# Design review: a nanobody against a Sphingomonas TUDOR domain protein

An arginine on a strand of the target stood out at this site, close in sequence to a run of small, polar residues and a lysine. The target was the hypervirulence associated TUDOR domain-containing protein from Sphingomonas, and the binder was a 126-residue nanobody. All structures and shifts in binding were computed, not measured.

Target sequence: MSDLKKGDEVTWKSHGGTAHGHVEKKQTSPTTIKGHKVAATKDDPQFIVRSDNGGKAAHKEGALKKA

Starting nanobody: EVQLVESGGGLVQAGGSLRLFCAASGFTFSNYAMAWLRQAPGKRREWVADISRGGNTEYADSVKDRFTISRDNAKNTVSLQMNSLKPEDTAIYFCARYPYDPSLGPGEIPGDPDYWGQGTQVTVSS

This is the structural model for those sequences.
């Protein structure tokens, strides 16, 4: 079970380098972020993150580091 | 050229209110999602609120129920009503534009903003 929860401060890799932000939501059903399908399921969840600059992204737990 | 010009900042006592305005020009305003960001001295920039091109709003937990973002597509403006202000709200507030992405629905927010203004200072005294 994932330790990440809403509000956790995290970093992740992005096209512009390392991004910093926080977890907004654990996504357990399909959705779309930035025009990309997020194929999240209860067994393979993804985490919606909010950049300090306001952008959204979705990442699996392994792509996020707690800050 | 794209321009975002913030106004309405100032000095206010804790518990008070301010309304910020952002005048947008140089692009088709109604096609773009918009945000307010802020940066206090010595702190990272912080996302405050956004509004999609379709009018859907989102707020940082620290300002929810106190701040209201709105847009007026006829006037090319985005506003931030700030109520119940606290000293920790002291910051330079920036109006920001998200990139245009026609693949997104009208209620969706793209990645990080691509333009922001010079900012307007808000100072909340205790």
């Amino acid at each position: 079970m994932s330790d990440l929860k809403k509000g956790d401060e995290v970093t992740w890799k992005s096209h512009g380098g390392t991004a910093h932000g926080h977890v907004e939501k654990k996504q357990t059903s399909p959705t779309t972020i930035k025009g990309h399908k997020v194929a999240a399921t209860k067994d393979d969840p993804q985490f919606i993150v909010r950049s300090d600059n306001g952008g959204k992204a979705a990442h699996k737990e392994g792509a996020l580091k707690k800050a | 050229e794209v321009q975002l010009v913030e106004s309405g900042g100032g000095l206010v006592q804790a518990g008070g209110s301010l309304r910020l305005f952002c005048a947008a020009s140089g692009f088709t305003f109604s096609n773009y999602a918009m945000a307010w960001l802020r940066q206090a001295p010595g702190k990272r920039r912080e996302w405050v609120a956004d509004i999609s091109r379709g009018g859907n709003t989102e707020y940082a937990d620290s300002v929810k129920d106190r701040f209201t973002i709105s847009r007026d597509n006829a006037k090319n403006t985005v506003s931030l009503q700030m109520n119940s202000l606290k000293p920790e709200d002291t910051a330079i507030y920036f109006c920001a534009r998200y990139p245009y992405d026609p693949s997104l629905g009208p209620g969706e927010i793209p990645g990080d903003p691509d333009y922001w203004g010079q900012g307007t200072q808000v100072t909340v005294s205790s």

Numbering is sequential along each chain. In the starting model, binder D50 and E58 in CDR2 formed salt bridges with that arginine, target R50, and E58 also reached target K56. Binder Y98, D112 and P113 in CDR3 met the target's S51 to G55 stretch, as did framework residues L37, R45 and W47. Each variant was built on the reference, the best design so far, which was initially this one.

## Y98F, L104F and P113Y

With Y98F, L104F and P113Y introduced, predicted affinity fell sharply. Within CDR3, Y98 had hydrogen-bonded to the backbone of target G54, L104 had rested on target K34, and P113 on target N53. Phenylalanine lacks tyrosine's hydroxyl, and the other changes added bulk. Either could have mattered, but the variant had no reliable pose to inspect.

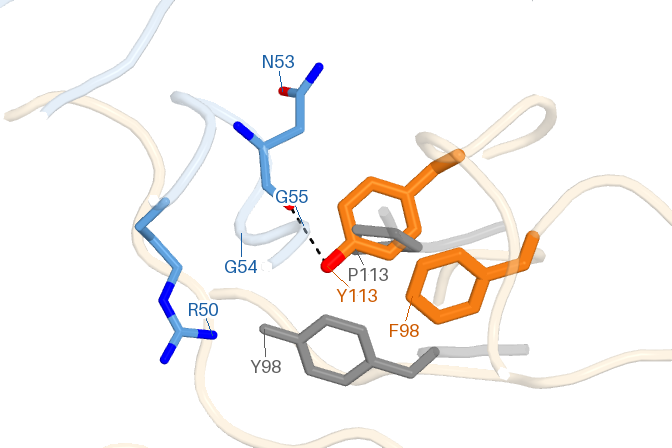
P113Y and Y98F near target N53 and G54, with old side chains gray, new ones orange and target residues blue. Only one of the repeated predictions is pictured each time, with dashes for its possible hydrogen bonds; a bond that most other predictions lack is treated as absent in the text.

## I109W, D112V and P113S

The CDR3 changes I109W, D112V and P113S seemed to hurt predicted binding. Binder I109 had lacked a steady partner, whereas D112 had hydrogen-bonded to target S51 and the G55 backbone and, like P113, lain against target N53. Valine's side chain cannot make those bonds, a plausible cost, although the new placement was uncertain.

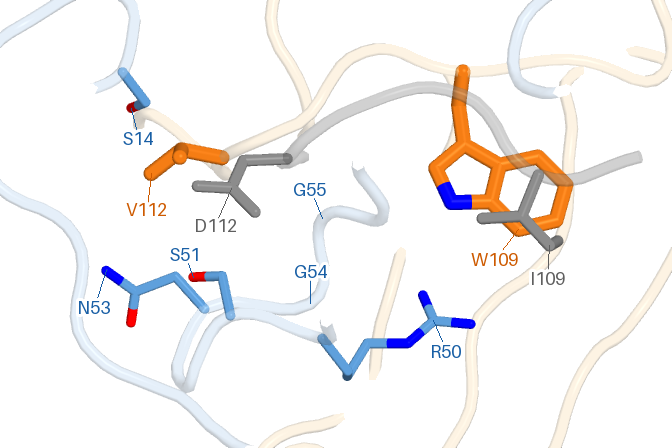
D112V and I109W, with target S14, S51, N53 and G55.

## D50L, E58F and D112R

Put simply, D50L, E58F and D112R were predicted to make the binder stick far less tightly. The CDR2 acids paired with target R50 became hydrophobic, and the CDR3 acid at target S51 became a long cation. No dependable pose emerged, but this probably made a poor charge match to a basic surface.

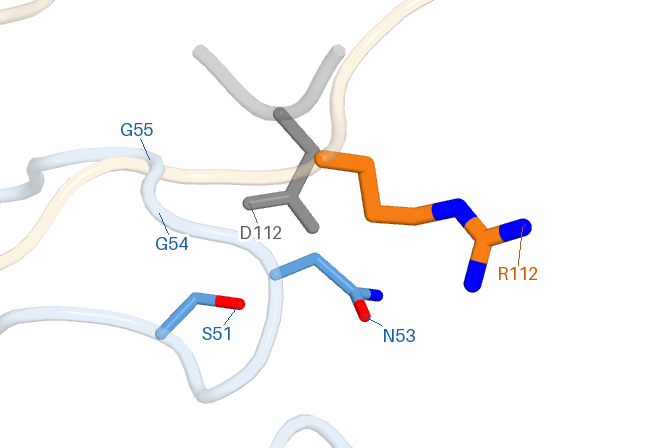
D112R laid onto the reference pose, beside target S51, N53 and G55.

## E58Y, P110W and D112T

Computed affinity dropped with E58Y, P110W and D112T. Tyrosine removed the charge that had paired with target R50 and K56, and threonine replaced the carboxylate at target S51 with a hydroxyl. Binder P110 in CDR3 had only grazed target K34 and G55. The model could not settle where its bulky replacement went.

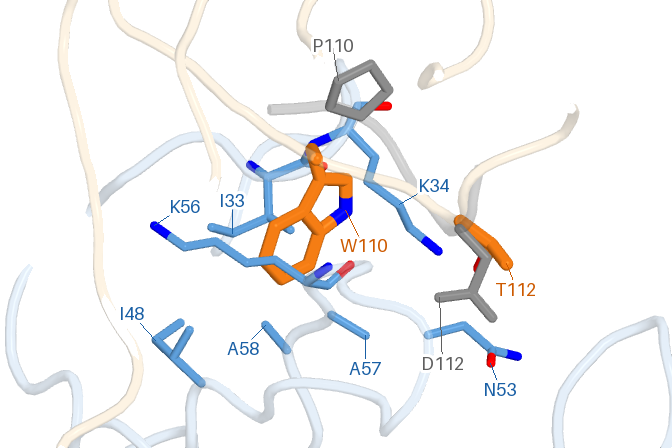
P110W and D112T overlaid on the reference pose, near target K34, N53 and K56.

## E58Q, Y98M and D112T

E58Q, Y98M and D112T appeared to hurt modelled binding badly. Glutamine kept glutamate's size without its attraction to target R50 and K56. Methionine lacked the ring and hydroxyl used at target G54, and threonine again displaced the acid at target S51. With no trustworthy pose, these remained possible explanations.

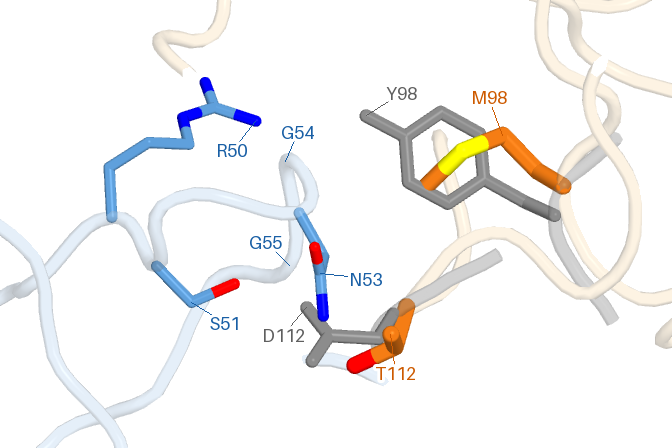
D112T and Y98M, with target R50, S51 and G54.

## E58W, Y98D and G111I

With E58W, Y98D and G111I, the binder was expected to hold on much more loosely. The changes removed an acid facing target R50 and the ring lying on target G54. Binder G111 in CDR3 had just brushed target K34 and G55, and a branched residue there may have restricted the loop. The resulting arrangement was unresolved.

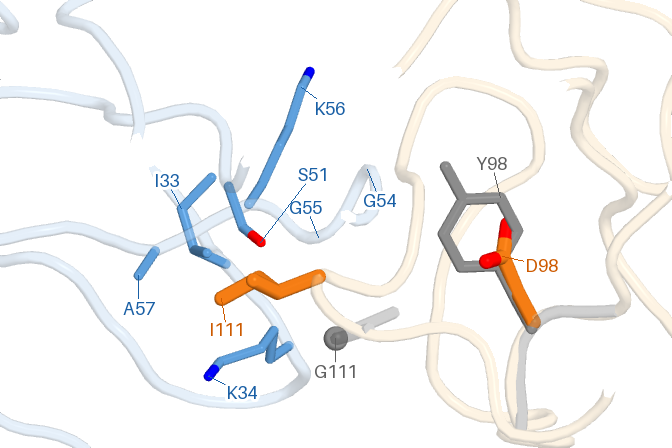
G111I and Y98D laid onto the reference pose, near target K34, G54 and G55.

## G54E, L104G and D112P

Once G54E, L104G and D112P were introduced, predicted affinity fell steeply. The binder's own G54, in CDR2, had made no lasting contact. Glycine at 104 removed the side chain lying on target K34, while proline at 112 removed the acid at target S51 and constrained the backbone. The complex was too uncertain to show which mattered.

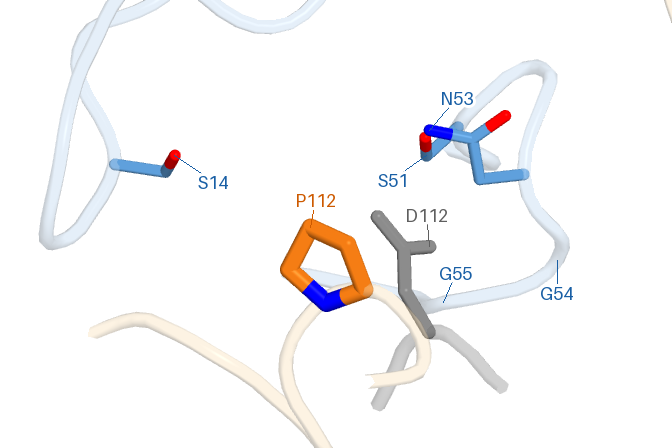
D112P, with target S51, N53, G54 and G55.

## E58W, E108L and I109Q

E58W, E108L and I109Q seemed very harmful to computed binding. In CDR3, E108 had only skimmed target T32, and I109 had no regular partner. Losing E58's salt bridges to target R50 and K56 was therefore the readiest explanation, though the variant could not be placed reliably.

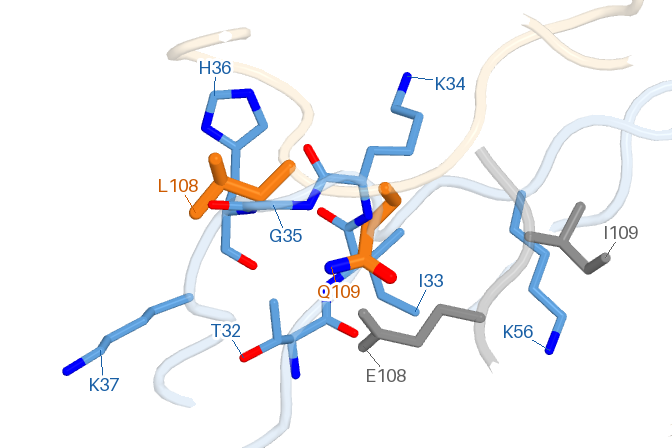
I109Q and E108L overlaid on the reference pose, near target T32, I33, K34 and H36.

## D50S, Y98R and P110L

In short, D50S, Y98R and P110L were predicted to make the binder stick far more tightly, and this variant replaced the starting design as the reference. The pose shifted. Where proline had made only glancing contact, L110 lay against target K34, G55 and K56 and formed a backbone hydrogen bond with K56. Its neighbours joined in: binder G107 bonded to the backbone of target A58, E108 to that of target H15, and I109 met target I33.

Leucine supplies the backbone NH that proline lacks, which may have let CDR3 pair with the target strand. That was an inference, since the changes came together. The other two looked locally unhelpful: binder S50 lost the salt bridge to target R50, and R98 put a positive charge beside that arginine.

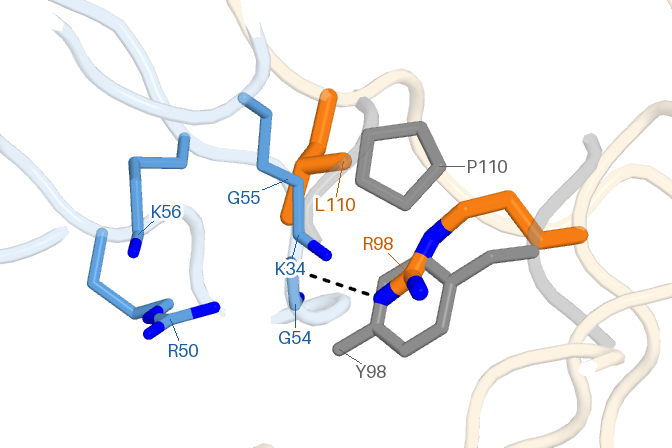
P110L and Y98R, with target K34, R50, G55 and K56.

## E58K, L110E and D112E

With E58K, L110E and D112E in place, modelled affinity declined. Binder K58 exchanged salt bridges for like charges at target K34, R50 and K56. E110 kept the backbone bond and gained salt bridges to target K34 and R50, while E112 kept its hydrogen bonds but left target N53. Repulsion at 58 may have outweighed the new pairing.

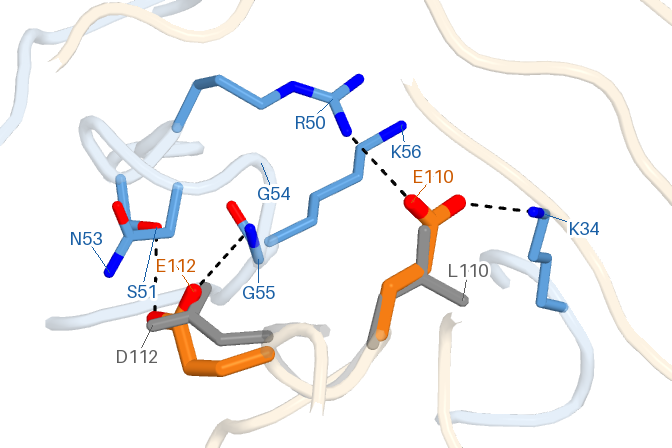
L110E and D112E, with target K34, R50, S51 and K56.

## N56D, S103G and D112P

N56D, S103G and D112P seemed to weaken predicted binding. Binder position 56 in CDR2 had no steady contact before or after, and 103 in CDR3 stayed at the fringe of target H15. The likeliest cost lay at 112, where proline lost the hydrogen bonds to target S51 and G55 and scarcely reached N53.

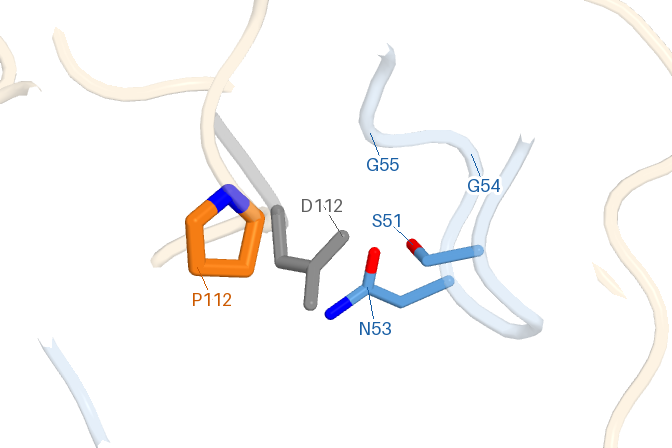
D112P beside target S51, N53 and G55.

## E58D, G107I and L110F

Put plainly, E58D, G107I and L110F gave a much looser predicted grip. The shorter D58 reached target R50 but no longer K56. In CDR3, I107 kept its backbone bond and added contact with target H59, and F110 kept leucine's partners. Elsewhere, binder R44 lost its hydrogen bond to target H20, and E108 traded its bond to target H15 for contact with A57. The added bulk may have disturbed the fit.

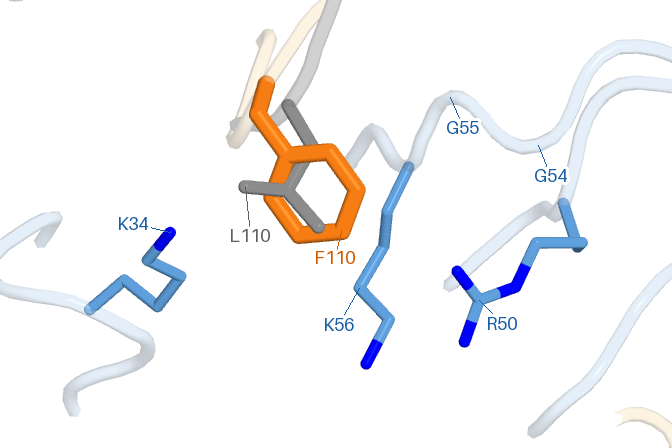
L110F among target K34, R50, G55 and K56.

## E58L, S103R and L104W

With E58L, S103R and L104W introduced, computed affinity fell a long way. Leucine at 58 gave up the salt bridges to target R50 and K56 and found no replacement. The larger residues at 103 and 104 lost even their predecessors' faint contacts with target H15 and H36, respectively. The missing acid seemed the most probable cause.

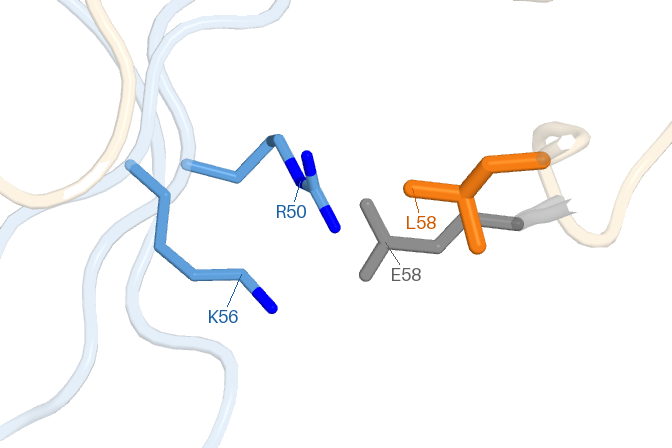
E58L, with target R50 and K56.

## S50D, S52D and R98Y

S50D, S52D and R98Y seemed to help predicted binding, and the variant became the reference. Two changes restored starting residues: D50 regained its salt bridge to target R50, and Y98 again lay on target G54 and bonded to its backbone. The binder's new D52, in CDR2, only just reached target K34.

Replacing repulsion with attraction around target R50 plausibly explained the gain. It came even though binder E58 now sat near the like-charged target E24 and L110 lost contact with target G55.

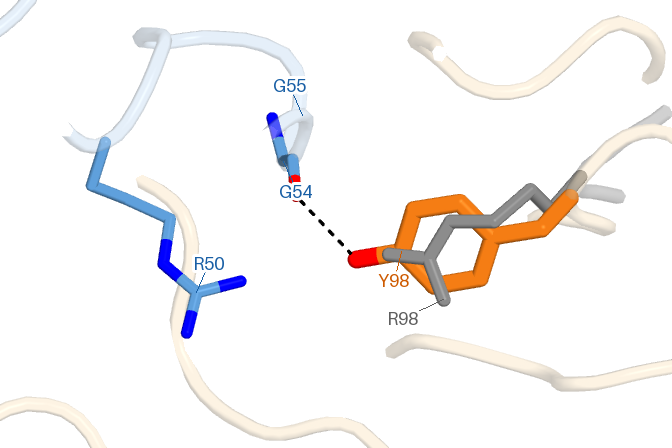
R98Y, with target R50, G54 and G55.

## D50I, G107D and E108L

D50I, G107D and E108L were expected to make the binder stick far less tightly. I50 touched target G54 instead of pairing with R50. L108 left target S14 and H15 for a backbone hydrogen bond to H36, while D107 kept its bond to target A58 and met H59.

Binder D52 gained a salt bridge to target K34, and W47 gained packing. However, framework R44 lost its bonds to target H20 and D52, and D61 its salt bridge to target K6. The polar losses apparently outweighed the gains.

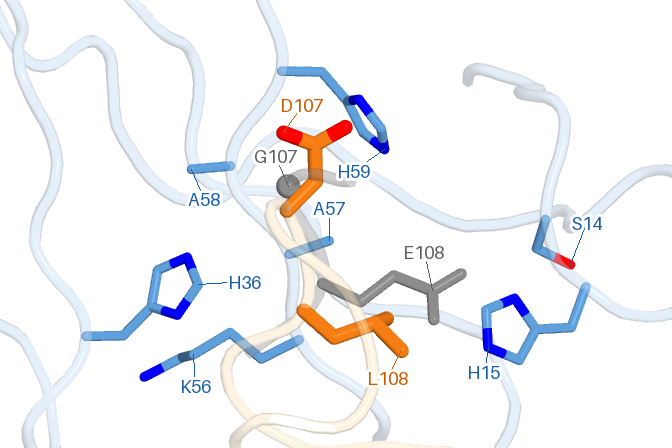
E108L and G107D, with target S14, H15, H36, A58 and H59.

## E58D, I109Y and L110V

With E58D, I109Y and L110V introduced, predicted affinity dropped sharply. D58 kept the salt bridges to target R50 and K56, and V110 kept leucine's partners. Y109 retained its backbone bond to target K56 but no longer packed against it, reaching target V38 and A58 instead. These modest differences did not explain so large a loss.

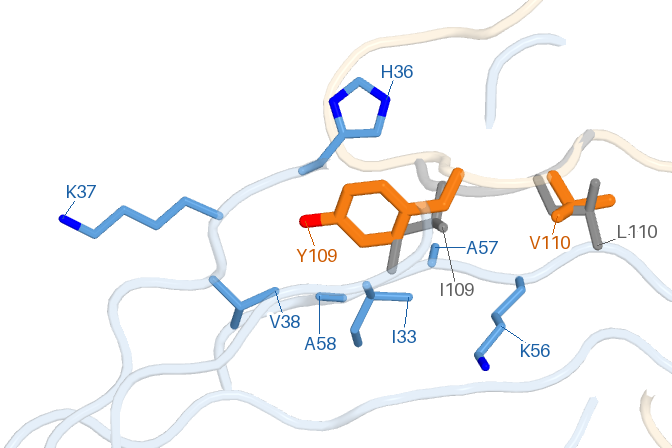
I109Y and L110V, with target I33, H36, V38 and K56.

## The resulting design and what the target favored

The best design was the reference produced by S50D, S52D and R98Y. It differed from the start only by S52D and P110L, yet its predicted binding was far better and its interface was confidently modelled.

Final nanobody: EVQLVESGGGLVQAGGSLRLFCAASGFTFSNYAMAWLRQAPGKRREWVADIDRGGNTEYADSVKDRFTISRDNAKNTVSLQMNSLKPEDTAIYFCARYPYDPSLGPGEILGDPDYWGQGTQVTVSS

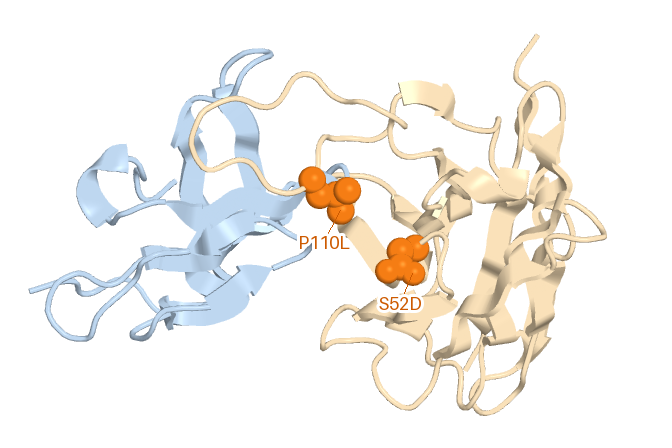
The final complex, with the target pale blue, the binder pale orange and side chains that differ from the start as orange spheres.

The predictions favored a CDR3 whose backbone paired with target K56 and A58, through binder G107, I109 and L110. Medium-sized aliphatic side chains at 109 and 110 suited the surface around target I33, K34 and K56, with binder E108 reaching target H15. Variants with glutamate, phenylalanine or valine at 110 kept the backbone bond and still fared worse than their leucine references.

They also favored acids at binder 50 and 58 facing target R50, tyrosine at 98 against target G54, and aspartate at 112 bonding to target S51 and G55. Framework residues L37, R44, W47, D61 and W116 completed the interface. D50 and Y98 appeared helpful but dispensable, whereas every variant that replaced E58 or D112 lost ground.

The predictions argued against removing those two acids, placing positive charge near target R50, or adding bulk at binder 107 and 109. No change was tested alone, so each preference remained an inference from combinations.